The binder, an antibody Fv, covered a partly hydrophobic β-sheet face of an RNA-binding protein from Pseudomonadota, together with a glycine-containing loop, an arginine on a helix, and a C-terminal tail rich in proline and charged residues. All structures and outcomes described here were predicted by computation, and none was measured in an assay.

Target sequence: MAELWIGNVADDVTDEEIKEFLIRYGFPAFDEIQRVPGAGSRPAVLLTFNNVEPHSLRSLEGRVHNLFWKNRTINVNVVPPREEE

Starting design: VH: QVQLVESGGGVVRPGRSLRLSCAASGFTFSDYDMNWVRQAPGKGLEWVAYIRYDSSRIYYRDSVKGRFTISRDDSKNTLYLQMNSLRTEDTAVYYCARLFIKKSRILFFGGGMGVWGLGTTVTVSS VL: DIVMTQSPLSLSVTPGEPASISCRSSQSLENSDGSPYLDWYLQKPGHSPQLLIYLDKIQYSGVPDRFSGSGSGTEYTLKISRVEAEDVGVYYCMQGRRTSPTFGQGTKLEIK

This is the structural model for those sequences.
């Protein structure tokens, strides 16, 4: 399981638009999306990839991090796995 | 609007008990891990206790183990901290805090307290 | 417990100038793949704490891009590229590497 953070994605960008964008840049399709509303200024999303290892996404991160998309510069980070126990 | 509101603070003598409540609104409470964090007057932040969204994991700071009990009632969207055998060192503002990750598949705290309550004050004095 | 030590304990910054706050841990905060369990929080005067940086590198939602985290192992830094008046408050690092998280003692940032 892997998680991807995308910062500064406008609230009106649809889940499907995000999915298609990432697939275009070589990501697998995400399985779940969580919207993380900012205090009105820099909303974010947290994406879950159920059958993907985090290292598989790390090389792809640089393709989209700091990219201008949907009128905003987005910040993309692979969320490091937290150690169990 | 996502909101956490603590209550139940007060002034008590050493050895007494208090029960703190944290009322949650604007989100699905049963999806989120919760914490209590305290701050003594003029001092820094100190983590107190953690409870997983499904209550399968509970952790306490050593100084409160055996005296404090964290619990949740998902039907009431409420987090609790039962504080027994209170000491003067327990004097603080107590915050409840929610992790921002919904139903984390990781089985421990790990950080990310993205939503905080307003705090409730506990004073333990003779 | 992992001891978290912040430096400096206070600073005064002219608006528009950069600021840097260091956090050192008594043990490595990295997991086996090098990922750091280090958060940064801000407590503005009279307010509850707020999350700024998650796991050293991820700016939390709503946080201005002038805030950034860096570091590895036992040494971490929060940078503010251009300090603004609303940045006044106490900054805390926190480790989540173990089941008993611990905060640094705090760094008070003031405007001159």
């Amino acid at each position: 399981m892997a998680e991807l953070w995308i910062g500064n994605v406008a609230d009106d960008v649809t889940d499907e638009e995000i999915k298609e964008f990432l697939i275009r840049y070589g990501f697998p399709a995400f399985d779940e999306i969580q919207r993380v509303p900012g205090a009105g200024s820099r909303p974010a999303v947290l994406l879950t990839f159920n059958n993907v290892e985090p290292h598989s996404l790390r090389s792809l991160e640089g393709r989209v991090h700091n990219l201008f998309w949907k009128n905003r510069t987005i910040n993309v980070n692979v969320v490091p796995p937290r150690e169990e126990e | 609007q996502v909101q956490l509101v603590e209550s139940g603070g007060g002034v008590v003598r050493p050895g007494r008990s208090l029960r703190l409540s944290c009322a949650a609104s604007g989100f699905t409470f049963s999806d989120y891990d919760m914490n209590w964090v305290r701050q003594a007057p003029g001092k820094g932040l100190e983590w107190v206790a953690y409870i997983r969204y499904d209550s399968s994991r509970i952790y306490y700071r050593d100084s409160v183990k055996g005296r404090f009990t964290i619990s949740r009632d998902d039907s009431k969207n409420t987090l609790y901290l039962q504080m027994n055998s209170l000491r003067t060192e327990d004097t603080a503002v107590y915050y409840c805090a929610r992790l921002f990750i919904k139903k984390s598949r990781i089985l421990f705290f790990g950080g990310g307290m993205g939503v905080w309550g307003l705090g409730t004050t506990v004073t333990v004095s003779s | 417990d992992i001891v978290m030590t912040q430096s400096p304990l206070s600073l005064s910054v002219t608006p528009g100038e950069p600021a840097s706050i260091s956090c050192r841990s008594s043990q490595s905060l990295e997991n086996s793949d090098g990922s750091p369990y280090l958060d940064w929080y801000l407590q503005k005067p009279g307010h509850s704490p707020q999350l700024l940086i998650y796991l050293d590198k991820i700016q939390y939602s709503g946080v201005p891009d002038r805030f950034s985290g860096s570091g590895s192992g036992t040494e971490y830094t929060l940078k503010i590229s251009r300090v603004e008046a609303e940045d006044v408050g106490v900054y805390y690092c926190m480790q989540g590497r173990r089941t008993s998280p611990t905060f640094g003692q705090g760094t008070k940032l003031e405007i001159k």

Numbering is sequential along each chain. The prefixes H: and L: mark the binder's heavy and light chains, and residues without a prefix belong to the target.

At the start, CDR-L2 lay across Trp5 and Val36 of the sheet, and L:Ser61 hydrogen-bonded to the backbone between Val36 and Arg42. CDR-H3 reached both sheet and tail, while CDR-L1 met the tail and the helical Arg58.

Candidate 1 changed H:Tyr32 to Asn and L:Ser35 to Lys, and predicted affinity fell sharply from that of the starting design. The tyrosine had grazed Gln34 and the serine had rested on Pro80, but the new complex could not be modelled reliably. Repulsion between the lysine and Arg58 was one possible cause.

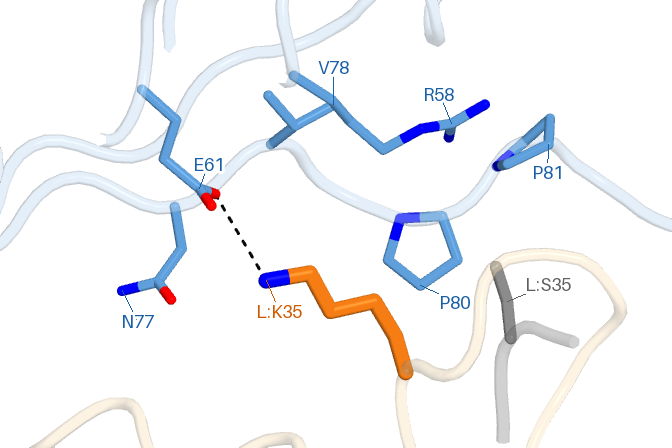
L:Ser35 to Lys, with the old side chain in gray, the new one in orange, and target residues including Arg58, Glu61 and Pro80 in blue. Dashes in these pictures mark polar contacts in a single prediction; the text goes by what most predictions agree on, which may be fewer bonds.

In candidate 2, H:Leu107 to Arg and L:Asn31 to Lys left predicted affinity essentially unchanged. The lysine formed a salt bridge with Glu83 in place of a hydrogen bond to the Pro81 backbone, while the arginine gave up packing against Glu84. These exchanges may have cancelled, and the starting design was retained.

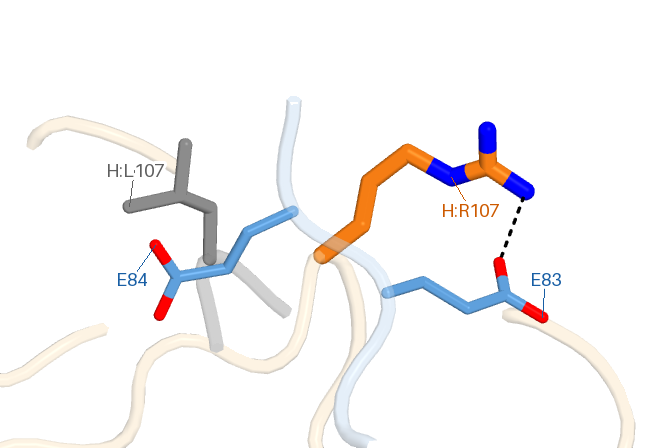
H:Leu107 to Arg, shown with Glu83 and Glu84.

Candidate 3, with L:Ser35 to Asp and L:Gly96 to Ile, was superior by the score and became the running best. The aspartate kept the Pro80 contact and took over the Arg58 salt bridge from L:Asp33, although L:Asn31 and L:Tyr37 lost some contact with the tail. Since the isoleucine made no stable target contact, a better-placed carboxylate was the likelier explanation, but the edits were not tested separately.

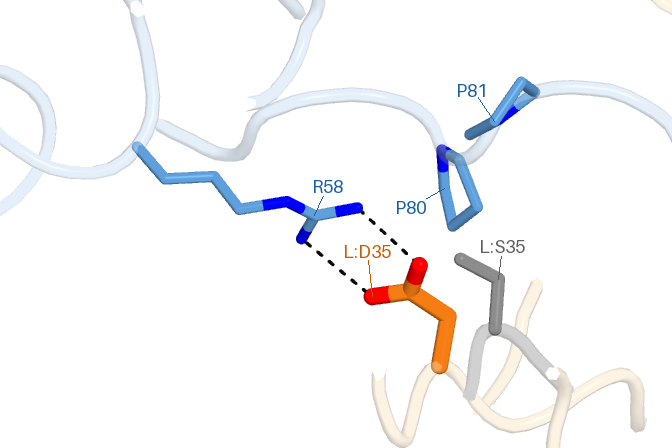
L:Ser35 to Asp, shown with Arg58, Pro80 and Pro81.

Candidate 4 added L:Tyr37 to Trp and L:Ser61 to Gly to that design and was computed to be unfavorable. Tryptophan lay against the tail without the tyrosine's hydrogen bond to Pro81, and glycine lost the serine's bonds to the loop backbone. Both edits removed a hydroxyl, for which added packing apparently did not compensate.

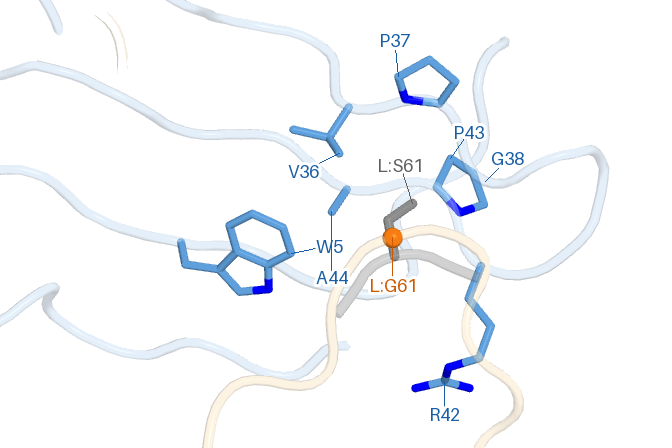
L:Ser61 to Gly, shown with Trp5, Val36, Pro37, Gly38 and Arg42.

L:Asp35 to Met and L:Ile58 to Arg gave candidate 5 a large predicted loss. Methionine held neither Arg58 nor Pro80, and the new arginine kept the isoleucine's contact with Trp5 but not with Asn77. The binder shifted and H:Phe100 left Trp5, suggesting that one or both replaced residues had helped to position it.

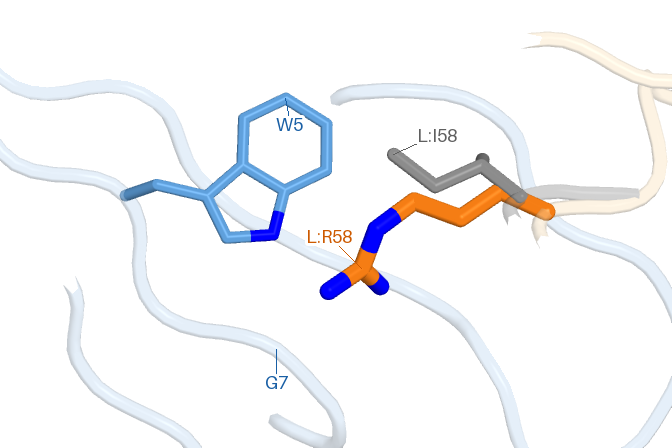
L:Ile58 to Arg near Trp5 and Gly7, with the old binder superposed on the new pose.

Candidate 6 combined H:Lys102 to Thr with H:Arg105 to Tyr and was inferior by the score. Threonine added hydrogen bonding and packing with Gln34, whereas tyrosine lost the arginine's salt bridge to Glu32 and most of its contact with Met1. H:Phe100 also lost its backbone bond to Gln34 and H:Ile106 its packing against Arg82, so CDR-H3 may have fitted less well overall.

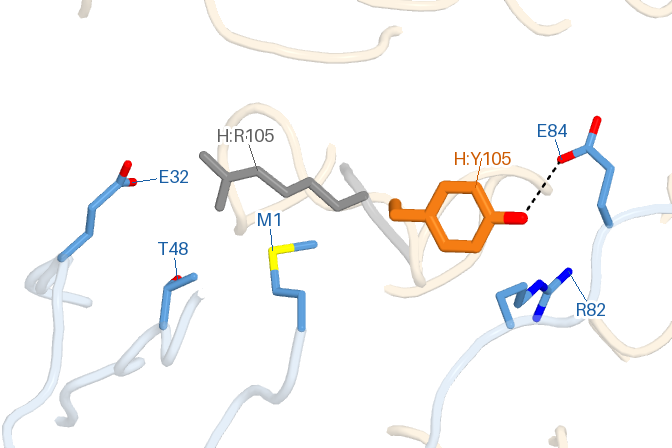
H:Arg105 to Tyr, shown with Met1, Glu32 and Arg82.

With L:Asp35 to Asn and L:Gln59 to Arg in candidate 7, predicted affinity fell steeply. Asparagine, similar in shape to aspartate but neutral, lost Arg58 and Pro80. The arginine lost the glutamine's hydrogen bond to Arg42, and the binder moved. Both edits made it more positive near a target arginine, a plausible source of the penalty.

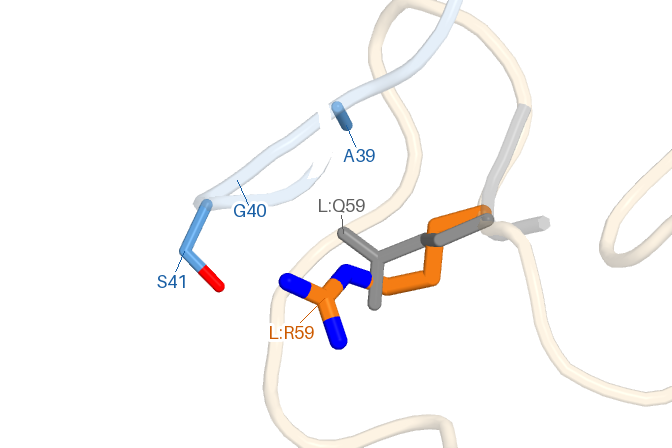
L:Gln59 to Arg near Ala39, Gly40 and Ser41, with the old binder superposed on the new pose.

Candidate 8, carrying H:Arg105 to Ser and L:Asp33 to Lys, was about level with the running best by the score and was not kept. Serine gave up the Glu32 salt bridge and only brushed Met1, which suggested that those contacts were dispensable. L:Asp33 no longer had a stable partner, nor did the lysine find one, probably explaining why charge reversal was tolerated.

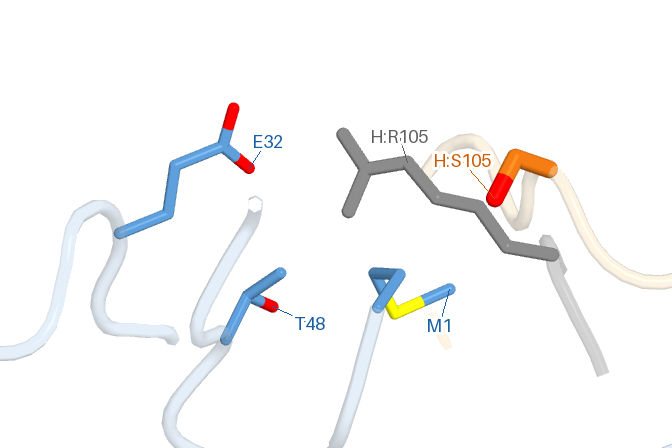
H:Arg105 to Ser, shown with Met1, Glu32 and Thr48.

Candidate 9 changed L:Tyr37 to Asn and L:Ser61 to Trp and was computed to be strongly unfavorable. Both original residues had hydrogen-bonded to target backbone, and no dependable model of the new complex emerged. Asparagine may have been too short to reach Pro81, or tryptophan too bulky for the loop.

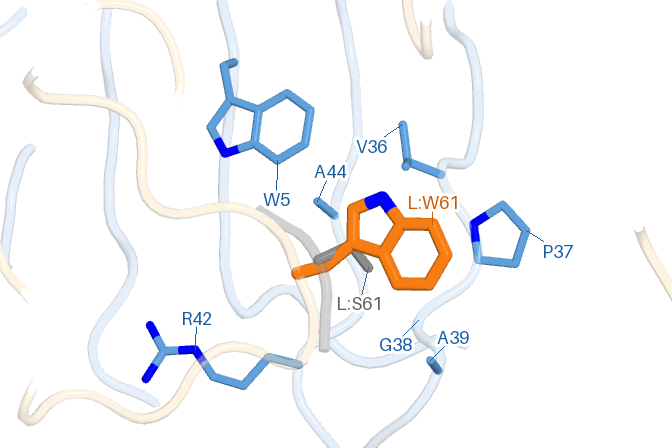
L:Ser61 to Trp, shown with Trp5, Val36, Gly38 and Arg42.

In candidate 10, H:Tyr32 to Thr and L:Gln59 to Phe produced a predicted loss. Threonine gave up only a marginal contact with Gln34. Phenylalanine lay against Arg42 but could not replace the glutamine's hydrogen bond. Nearby bonds from L:Ser61 to Val36 and L:Gly62 to Arg42 also disappeared, consistent with a looser hold on the loop.

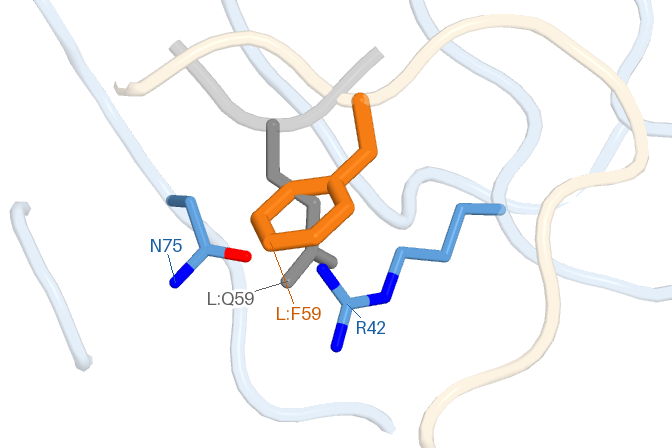
L:Gln59 to Phe, shown with Arg42 and Asn75.

H:Phe100 to Gln and L:Arg97 to Lys made candidate 11 far inferior by the score. Glutamine still met Trp5, but without an aromatic ring or the backbone bond to Gln34, and L:Tyr60 came away from Trp5 and Val36. Lysine, despite its charge, did not preserve the salt bridge to Glu83. Either edit could have been responsible.

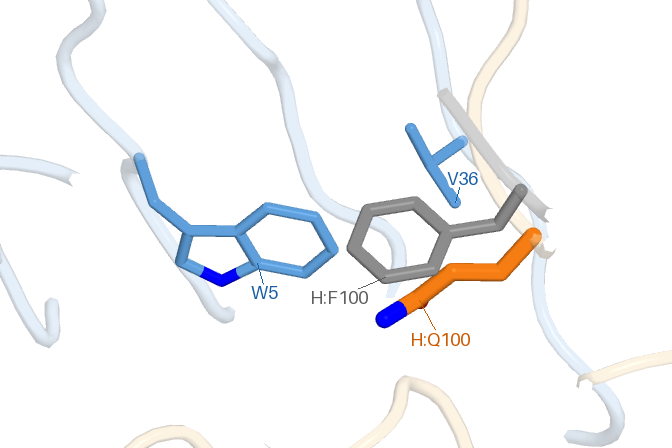
H:Phe100 to Gln, shown with Trp5 and Val36.

Candidate 12 paired H:Leu107 to Phe with the reversion of L:Asp35 to Ser, and predicted affinity fell. Phenylalanine packed against Arg82, which leucine had only skimmed. Serine kept Pro80, but the Arg58 salt bridge passed back to L:Asp33, supporting the inference that L:Asp35 was the better partner.

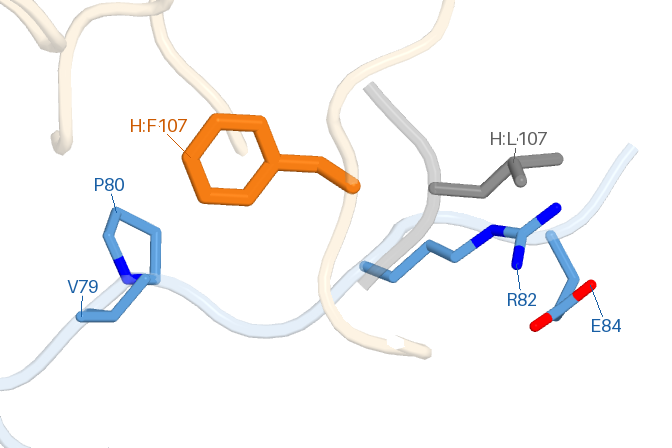
H:Leu107 to Phe, shown with Val79, Pro80, Arg82 and Glu84.

For candidate 13, H:Leu107 to Ile with L:Arg97 to Ser was computed to be highly unfavorable. Isoleucine settled against Glu84 and serine made a backbone hydrogen bond with Arg82, but the Glu83 salt bridge was lost, as was the packing of H:Phe108 against Arg82. As in candidate 11, removal of L:Arg97 may have weakened the hold on the acidic tail.

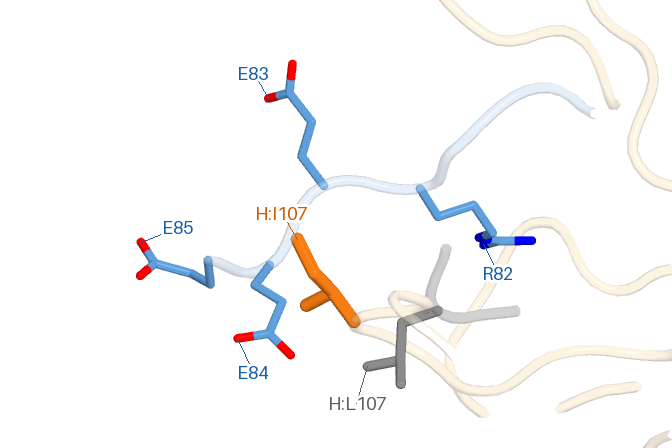
H:Leu107 to Ile near Arg82 through Glu85, with the old binder superposed on the new pose.

Candidate 14 introduced H:Arg57 to Ser and L:Ser61 to Tyr, at a large predicted loss. The first edit removed a salt bridge to Glu84. The tyrosine spread over the loop without the serine's hydrogen bonds, and L:Tyr60 lost Trp5 and Val36. Broader contact apparently could not make up for the missing polar interactions.

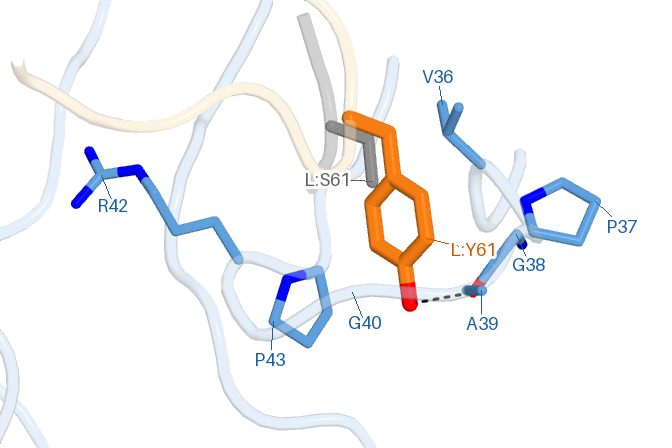
L:Ser61 to Tyr, shown with Val36 through Gly40, Arg42 and Pro43.

Candidate 15, with L:Asn31 to Asp and L:Gln59 to Arg, was markedly inferior by the score. The arginine again lost the hydrogen bond to Arg42, while the aspartate, like the asparagine, scarcely reached the tail. Like-charge repulsion was conceivable at both sites, but contacts were gained elsewhere, and the model did not account for so large a loss.

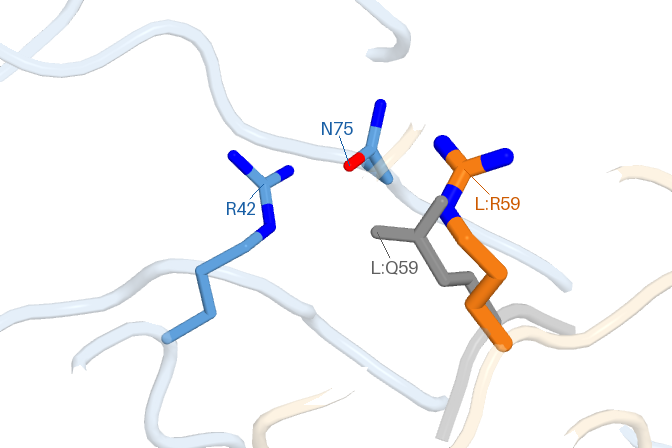
L:Gln59 to Arg, shown with Arg42 and Asn75.

Candidate 16 changed H:Ile101 to Ala and H:Leu107 to Tyr, and predicted affinity rose sharply, making it the running best. Alanine largely withdrew from Leu46, and tyrosine had no stable target contact where leucine had grazed the tail, so the local contacts did not explain the gain. Elsewhere, H:Lys102 gained packing against Gln34, L:Tyr37 against Arg82 and L:Tyr54 against Trp5, while H:Phe100 lost its bond to Gln34 and H:Ile106 its packing against Arg82. One or both edits may have let the interface settle differently.

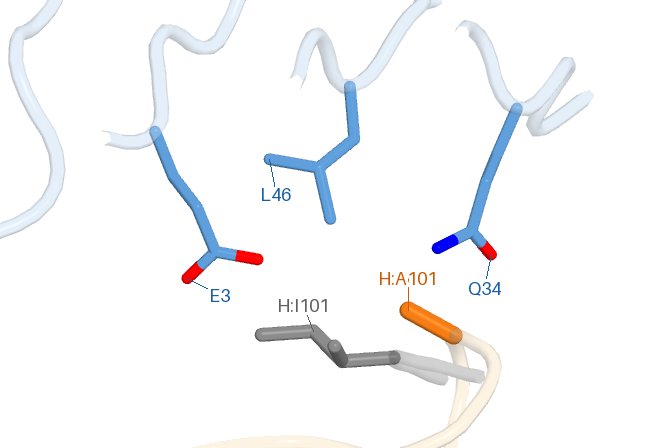
H:Ile101 to Ala, shown with Glu3, Gln34 and Leu46.

Built on that design, candidate 17 carried H:Phe109 to Glu and L:Asp35 to Leu and was computed to be very unfavorable. Glutamate replaced aromatic packing against Arg82 with a salt bridge, which may not have repaid the cost of desolvating it. Leucine retained Pro80 but left Arg58 to L:Asp33, as serine had in candidate 12.

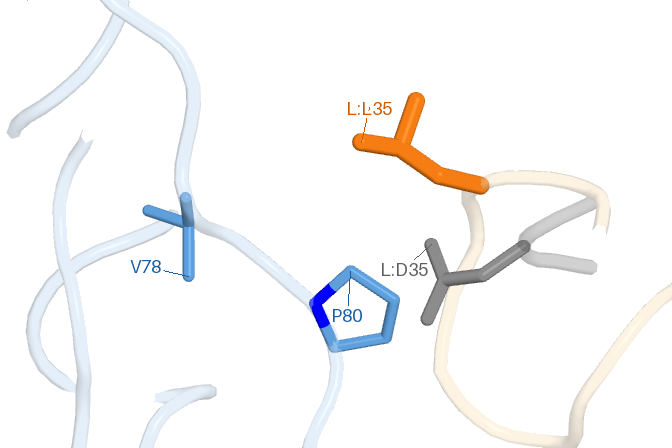
L:Asp35 to Leu near Val78 and Pro80, with the old binder superposed on the new pose.

In candidate 18, H:Arg57 to Tyr and H:Arg105 to Pro brought a predicted loss. Tyrosine lost the Glu84 salt bridge, while proline kept the contact with Met1. Backbone bonds from L:Gln59 to Trp5 and L:Arg97 to Arg82 also disappeared. Because H:Arg105 had earlier tolerated serine, the missing salt bridge or proline's rigidity seemed a likelier cause than removal of that side chain.

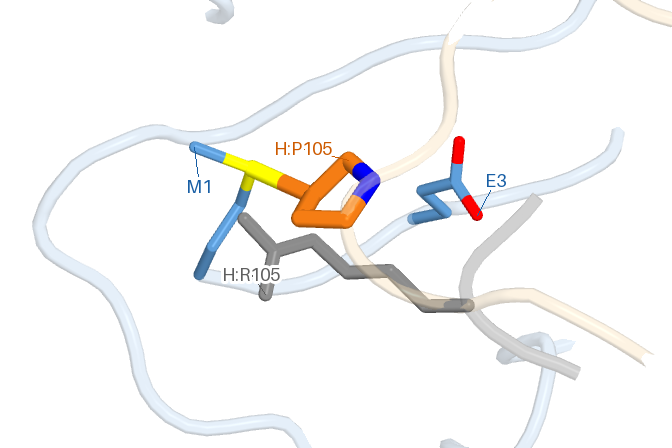
H:Arg105 to Pro near Met1 and Glu3, with the old binder superposed on the new pose.

The best design overall was candidate 16, which carried H:Ala101, H:Tyr107, L:Asp35 and L:Ile96. It showed a large predicted gain over the start, and its interface was modelled with confidence.

Final design: VH: QVQLVESGGGVVRPGRSLRLSCAASGFTFSDYDMNWVRQAPGKGLEWVAYIRYDSSRIYYRDSVKGRFTISRDDSKNTLYLQMNSLRTEDTAVYYCARLFAKKSRIYFFGGGMGVWGLGTTVTVSS VL: DIVMTQSPLSLSVTPGEPASISCRSSQSLENSDGDPYLDWYLQKPGHSPQLLIYLDKIQYSGVPDRFSGSGSGTEYTLKISRVEAEDVGVYYCMQIRRTSPTFGQGTKLEIK

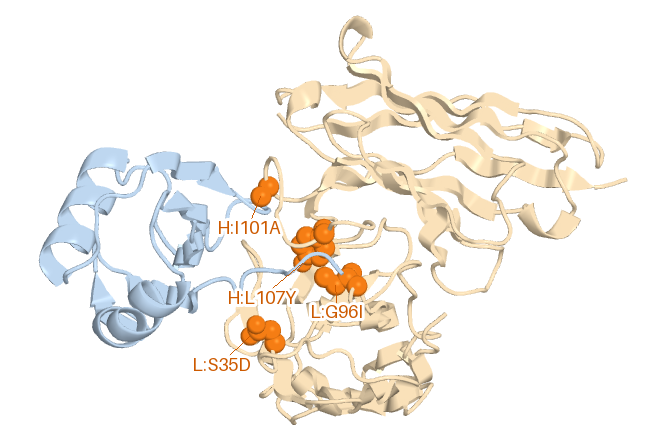
The final complex, with the target in pale blue, the binder in pale orange, and side chains that differ from the start as orange spheres.

The predictions favored a binder that covered Trp5 and the neighboring sheet with aromatic and aliphatic side chains, here H:Phe100, L:Tyr54, L:Ile58 and L:Tyr60. At the adjoining loop they favored a small hydrogen-bonding residue, L:Ser61, supported by the neutral, polar L:Gln59 and the backbone of L:Gly62 and L:Val63. Arg58 was best matched by the short carboxylate of L:Asp35. Along the tail, the preferred arrangement placed the rings of H:Phe108, H:Phe109 and L:Tyr37 against Arg82 and paired H:Arg57 with Glu84. It also retained L:Arg97, although in the final model that residue made a backbone bond with the like-charged Arg82 and no longer bridged to Glu83.

The small H:Ala101 and aromatic H:Tyr107 were favored together despite little direct contact. Since all edits came in pairs, each single-position preference remained an inference. With that limit, the predictions argued against neutral or positive replacements for L:Asp35, glycine or large rings in place of L:Ser61, arginine or phenylalanine in place of L:Gln59, and removal of H:Arg57, L:Arg97 or the aromatic residues facing Trp5 and Arg82.